The target is a prophage protein from Nonlabens.

Target sequence: MRNPLKRLACSITGHQMEISHVVNDRVNEMCCKKCNKQVTNNIYGETVPLNDLYTRINRSLGQLARKKQQQRPRVAISKAKAA

Starting binder sequence: QLKKIEKLIAKLEASDEPTTESFELIEDVLNLILDEDDVEDKRKAIRAVSKVLKKYKKKVEEKPDEIPEEIKAELAAYYILFDAYKEYVKELKQ

Predicted structure:
Amino acid sequence: MRNPLKRLACSITGHQMEISHVVNDRVNEMCCKKCNKQVTNNIYGETVPLNDLYTRINRSLGQLARKKQQQRPRVAISKAKAA
Amino acid sequence: QLKKIEKLIAKLEASDEPTTESFELIEDVLNLILDEDDVEDKRKAIRAVSKVLKKYKKKVEEKPDEIPEEIKAELAAYYILFDAYKEYVKELKQ
Repeated sequence: MRNPLKRLACSITGHQMEISHVVNDRVNEMCCKKCNKQVTNNIYGETVPLNDLYTRINRSLGQLARKKQQQRPRVAISKAKAA
Repeated sequence: QLKKIEKLIAKLEASDEPTTESFELIEDVLNLILDEDDVEDKRKAIRAVSKVLKKYKKKVEEKPDEIPEEIKAELAAYYILFDAYKEYVKELKQ
């Protein structure tokens, strides 16, 4: 029977990142489905750890995105009225 | 009459050091921009936060070895947040 050595695999084979939360049009939070490592990208496209600091930043970015949608109706975005 | 956002701006400008508390105050001021109806008051808040962030950046540049890495990370992250709010307020000026 094979032993599962999957806890070390991410360091060697890379992570399998999936979006865990959509913050706005440009920023997502992501989690590795193998090891649960959490990251986010910033508005410049850089990937950073999703720690307490970036959790706060992303919360504010989400509030801003919601306000912008309320003030600027858009026909091109199918979920503009989700909130 | 002194609005909540103006009170927070005054408190922020009185803070001379980059600390976690001062960055939380920056976040509070930025969030209040969303509730402010007056575009000029939104612009004032943006200018006040810009000035404080530049002051903090200068302090970090003057004594980089004395500033905790956590504070440097906070400064970079709050510049990112500030840039998003600055862009939002700039769009309102059209």

All structures and shifts in binding described here come from computation, not experiment.

## Trial 1

Q: Could I80E raise the binder's affinity for the target?

A: Yes, binding is predicted to improve. In the binder's fourth helix, Ile80 rests against target Asn42, Ile43 and Tyr44. Glutamate keeps those contacts, reaches target Tyr54, and hydrogen-bonds to Asn42 and Tyr54. Their amide and hydroxyl groups probably favor a partner that accepts hydrogen bonds. This design becomes the template, the best so far and the basis for further changes.

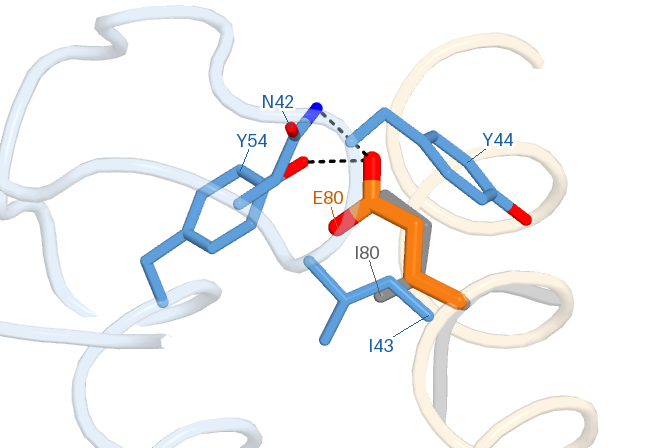
I80E beside target Asn42, Ile43, Tyr44 and Tyr54, with the old side chain gray, the new one orange and target residues blue. Each close-up shows one of several predicted models, with close polar atoms joined by dashes; the description keeps to bonds found in a majority of the models.

## Trial 2

Q: Is binding better after E27H and A76K, or not?

A: Better, the prediction says. In the binder's second helix, His27 keeps glutamate's hydrogen bond to target Ser60 and adds packing against Arg56 and Ser60. In the fourth helix, Ala76 has no lasting contact, whereas the longer, positive lysine forms a salt bridge with target Glu46. Either change could account for the gain, and both join I80E in the template.

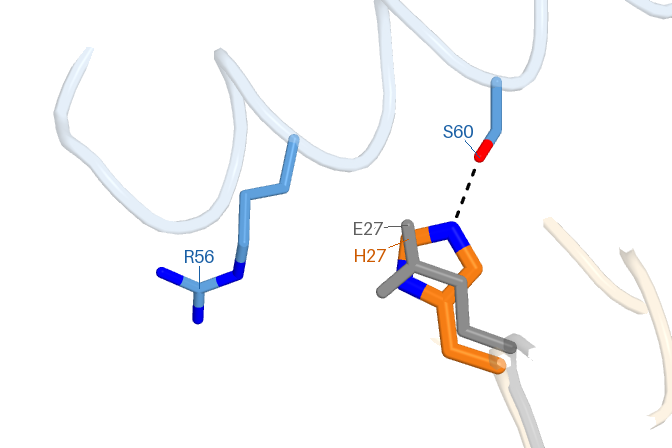
E27H with target Arg56 and Ser60.

## Trial 3

Q: True or false: A77E weakens binding to the target.

A: True, predicted binding becomes much weaker. Binder Ala77 nestles against target Leu53, Tyr54 and Ile57. Glutamate hydrogen-bonds to Tyr54 but loses Ile57, while binder Glu80 loses its hold on target Asn42. A larger, charged group seems to fit this mostly nonpolar patch poorly. The template stays as it is.

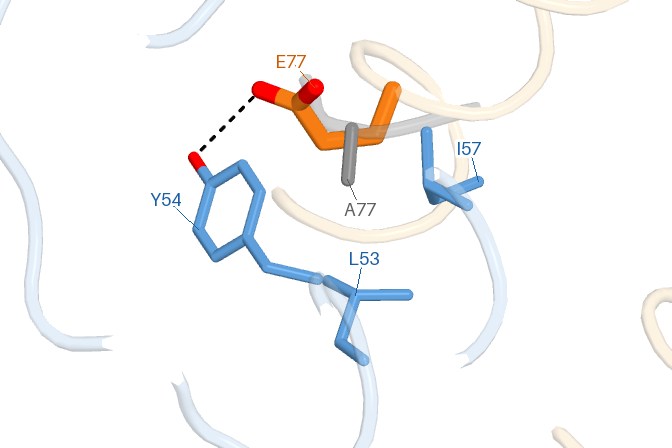
A77E with target Leu53, Tyr54 and Ile57.

## Trial 4

Q: Could Y78M with D83N strengthen binding?

A: No, the pair is expected to reduce it sharply. Binder Tyr78 lies against target Leu53 and Ile57, while methionine only grazes Ile57. Binder Asn83 keeps aspartate's hydrogen bond to target Tyr44, but the salt bridge from binder Glu87 to target Arg26 disappears. New contacts from binder His27 and Tyr85 do not compensate. Lost ring packing is a plausible cause, though neither change is tested alone, and neither is kept.

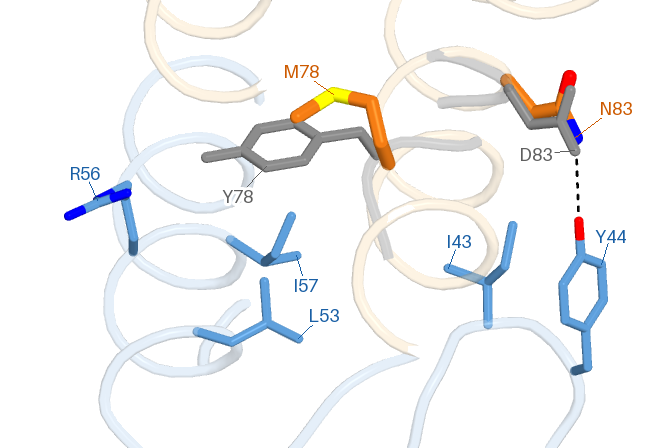
Y78M and D83N with target Ile43, Tyr44, Leu53, Arg56 and Ile57.

## Trial 5

Q: Is binding better after E80M and Y88S, or not?

A: It is computed to be far worse. Binder Met80 retains glutamate's packing without the hydrogen bonds to target Asn42 and Tyr54. Late in the same helix, binder Tyr88 covers target Leu64, Lys68 and Gln71 and hydrogen-bonds to Gln71, whereas serine reaches only Leu64. Both losses may matter, despite a new salt bridge from binder Glu91 to target Lys68. The template stands.

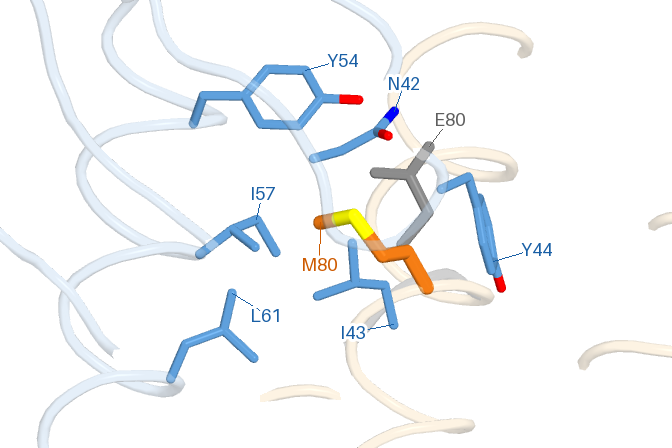
E80M with target Asn42, Ile43, Tyr44, Tyr54, Ile57 and Leu61.

## Trial 6

Q: True or false: D83Y makes this a weaker binder.

A: True, its modelled affinity falls. Binder Asp83 hydrogen-bonds to Tyr44 in a target loop. Tyrosine loses that bond and merely brushes target Ile43 and Tyr44, suggesting that a short polar group serves better here than a large ring. Asp83 stays.

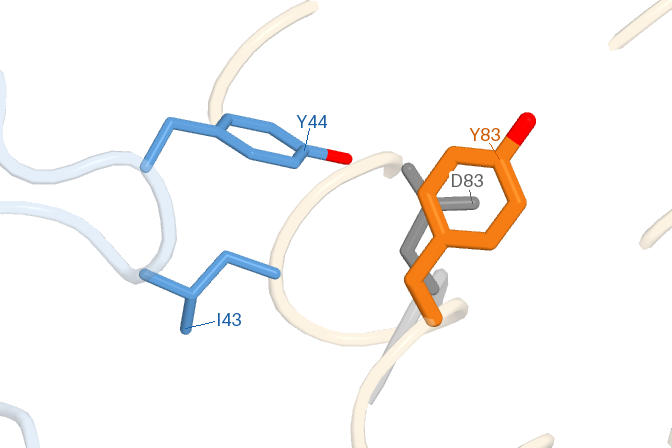
D83Y with target Ile43 and Tyr44.

## Trial 7

Q: Could E74K and E91A boost affinity?

A: No, predicted binding stays about level. Binder residue 74 leans on target Leu53 as either glutamate or lysine, probably through the hydrocarbon stretch they share. Binder Glu91 only skims target Lys68, so alanine has little to lose. A salt bridge appears between binder Glu24 and target Arg56 without a clear net benefit. Neither change is adopted.

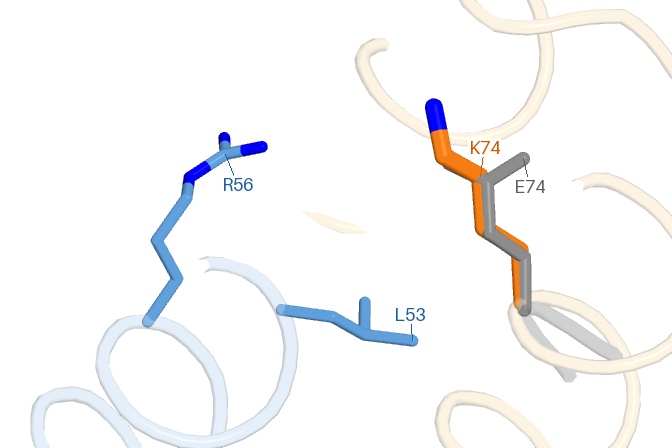
E74K with target Leu53 and Arg56.

## Trial 8

Q: Does binding improve after A77Y and Y85M, or not?

A: It does not, and the predicted drop is large. In the template, binder Ala77 sits against target Leu53, Tyr54 and Ile57, and binder Tyr85 against target Leu64. The variant cannot be placed reliably on the target, so its contacts are unknown. Crowding at position 77 is one possible explanation. Both changes are discarded.

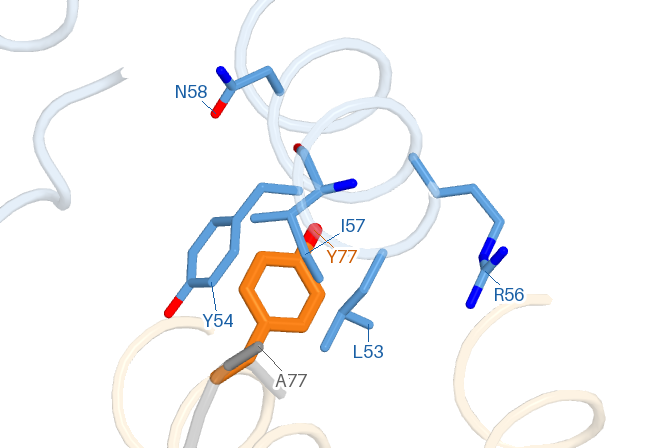
A77Y overlaid on the template's pose, with target Leu53, Tyr54, Arg56, Ile57 and Asn58.

## Trial 9

Q: True or false: K76L with Y88F loosens the binder's hold.

A: True, weaker binding is expected. Binder Leu76 cannot form lysine's salt bridge with target Glu46. Binder Phe88 keeps the ring packing and adds target Lys67, but lacks the hydroxyl that bonds to Gln71. Binder Glu80 also parts from target Tyr54. These polar links appear useful, although their contributions cannot be separated. The template is unchanged.

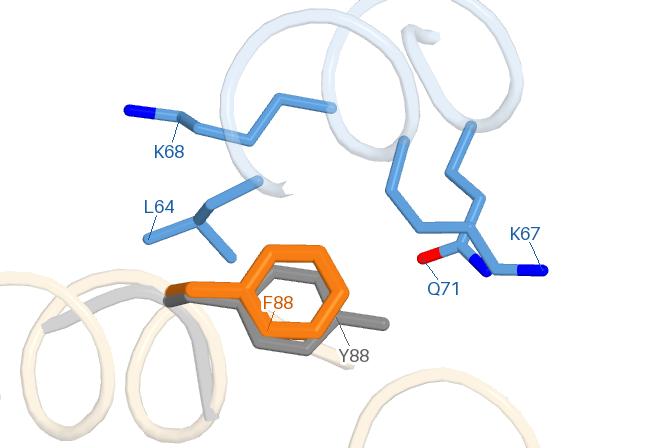
Y88F with target Leu64, Lys67, Lys68 and Gln71.

## Trial 10

Q: Could L34A and E80L tighten binding?

A: No, computed affinity falls steeply. In the binder's second helix, Leu34 meets target Gln63, Leu64 and Lys67, while alanine keeps only the Lys67 contact, including a backbone hydrogen bond. Binder Leu80 touches only target Asn42, giving up glutamate's hydrogen bonds and wider packing. Thinner contact from both helices probably explains the drop, and the pair is set aside.

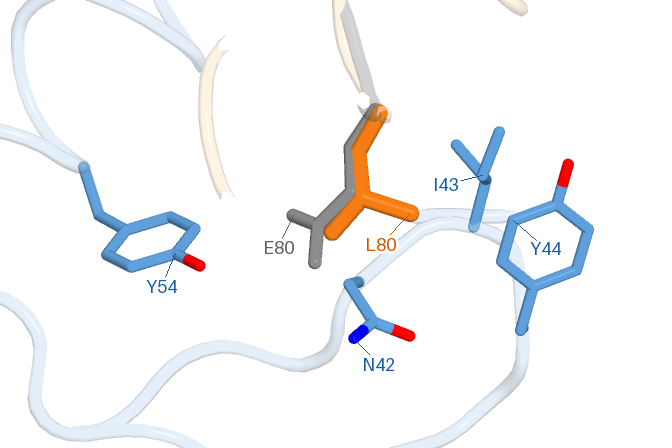
E80L with target Asn42, Ile43, Tyr44 and Tyr54.

## Trial 11

Q: Is binding better with A77N and Y85F, or not?

A: It is predicted to be much worse. No dependable arrangement of the complex emerges to show what becomes of binder Ala77's contacts with target Leu53, Tyr54 and Ile57, or binder Tyr85's with target Leu64. Each design with a larger residue at 77 fares badly, which suggests limited room, though losing the hydroxyl at 85 may contribute. Neither change is kept.

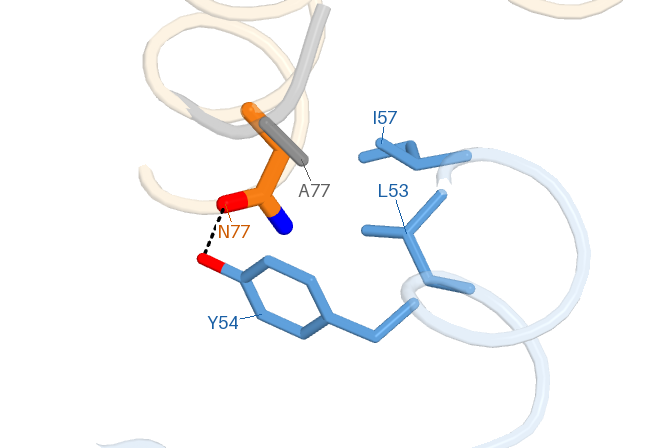
A77N with target Leu53, Tyr54 and Ile57.

## Trial 12

Q: True or false: L34F plus E87T lowers affinity.

A: True, according to the prediction. Binder Phe34 touches target Gln63, Leu64 and Lys67 as leucine does, but the backbone hydrogen bond to Lys67 is gone. Binder Thr87, short and neutral, forfeits glutamate's salt bridge with Arg26 in a target loop. Either loss could be responsible, and the template stands.

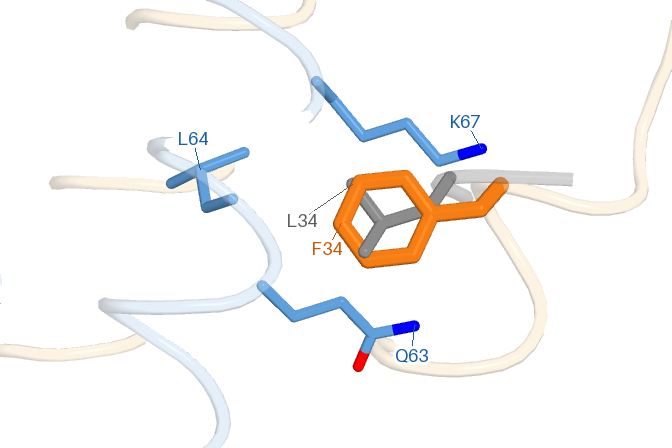
L34F with target Gln63, Leu64 and Lys67.

## Trial 13

Q: Could Y78W and A84F increase affinity?

A: No, modelled binding weakens greatly. Binder Trp78 preserves tyrosine's contacts with target Leu53 and Ile57. Binder Ala84 lightly touches target Ile43, Leu61 and Leu64, while phenylalanine presses against them and Arg26. However, binder Glu80 loses its hydrogen bond to target Asn42 and its packing with Tyr54. The added bulk may displace useful neighbors. Both changes are dropped.

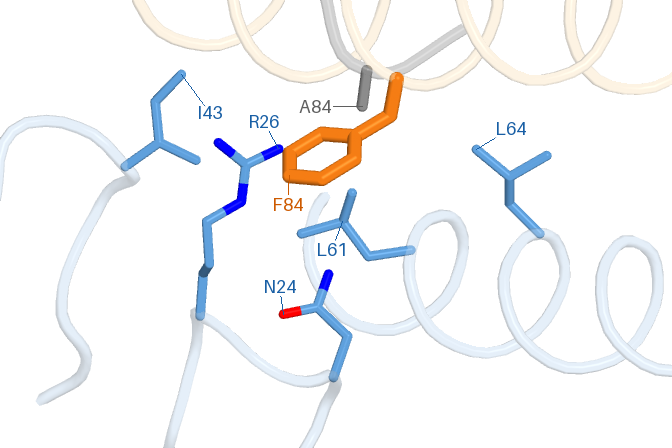
A84F with target Asn24, Arg26, Ile43, Leu61 and Leu64.

## Trial 14

Q: Is binding better after L81F, or not?

A: It is expected to be worse. Leucine and phenylalanine at binder position 81 both contact target Ile57, Ser60 and Leu61. With the ring present, binder Ala77 and Tyr78 lose target Ile57, and binder Glu80 loses packing with target Tyr54. Although binder His27 and Tyr85 gain contacts, the ring seems to disturb the surrounding fit. Leu81 stays.

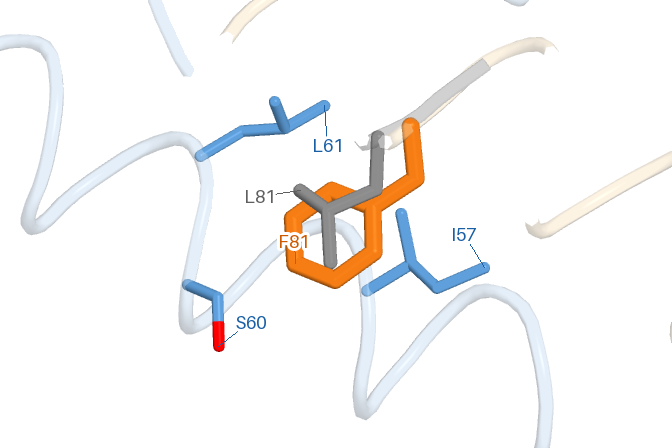
L81F with target Ile57, Ser60 and Leu61.

## Trial 15

Q: True or false: E91R weakens binding.

A: False, predicted binding hardly moves. Near the binder's C-terminus, Glu91 has only a glancing contact with target Lys68, and arginine finds no stable partner. Charge appears to matter little at this edge. The template keeps Glu91.

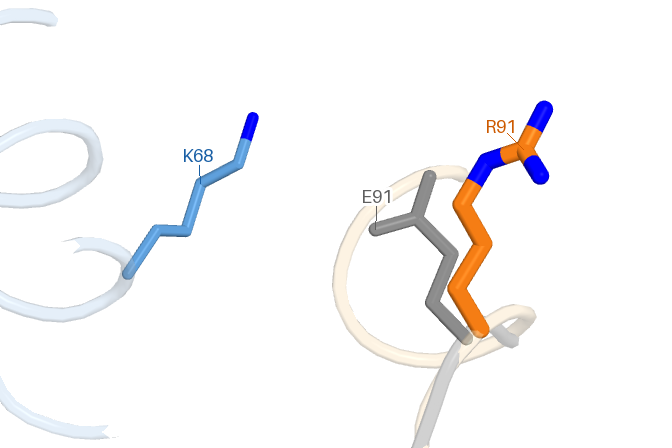
E91R with target Lys68.

## Trial 16

Q: Could E80Q with Y85H improve binding?

A: No, computed binding declines. Binder Gln80 trades glutamate's hydrogen bonds to target Asn42 and Tyr54 for one to the Ile43 backbone. Binder His85 meets target Leu64, as tyrosine does. Elsewhere, binder Asn31 loses its bond to target Ser60, and binder Leu34 its packing with target Lys67. The carboxylate at 80 may be preferable, but its effect is not isolated. The pair is not adopted.

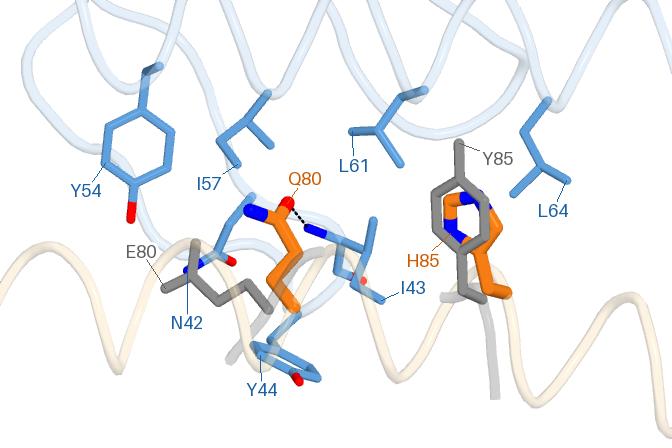
E80Q and Y85H with target Asn42, Ile43, Tyr44, Tyr54, Ile57, Leu61 and Leu64.

## What the predictions favor

The best design is the template from trial 2, carrying E27H, A76K and I80E. It has a confidently modelled interface and is predicted to bind far better than the starting binder.

Final binder sequence: QLKKIEKLIAKLEASDEPTTESFELIHDVLNLILDEDDVEDKRKAIRAVSKVLKKYKKKVEEKPDEIPEEIKAELKAYYELFDAYKEYVKELKQ

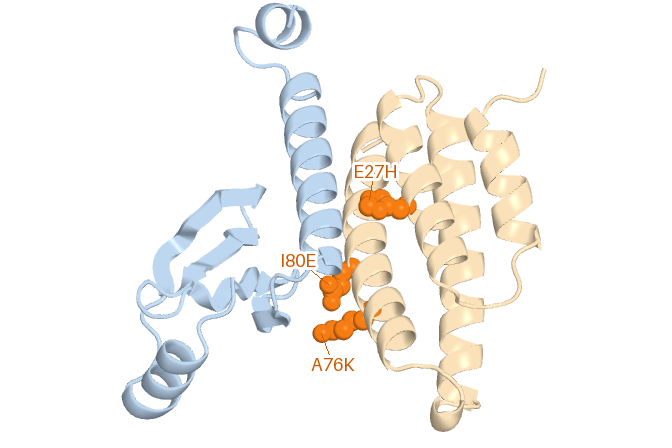
The final complex, with the target pale blue, the binder pale orange and side chains that differ from the start as orange spheres.

The predictions favor close packing along the target's helical face, from Leu53 to Gln71. The binder supplies this with a small Ala77, aliphatic Leu34 and Leu81, and aromatic Tyr78, Tyr85 and Tyr88.

Around that core, they favor matched polar partners. The clearest case is binder Glu80, which hydrogen-bonds to target Asn42 and Tyr54. Binder Asp83 bonds to target Tyr44, and binder His27 and Asn31 to target Ser60. Salt bridges join binder Lys76 to target Glu46 and binder Glu87 to target Arg26, though neither is tested alone.

Binder positions 74 and 91 appear tolerant of charge reversal. The changes to avoid, by these predictions, are enlarging Ala77, putting a bulky ring at 81, enlarging 78 and 84 together, and removing the hydrogen-bonding groups at 80 and 83.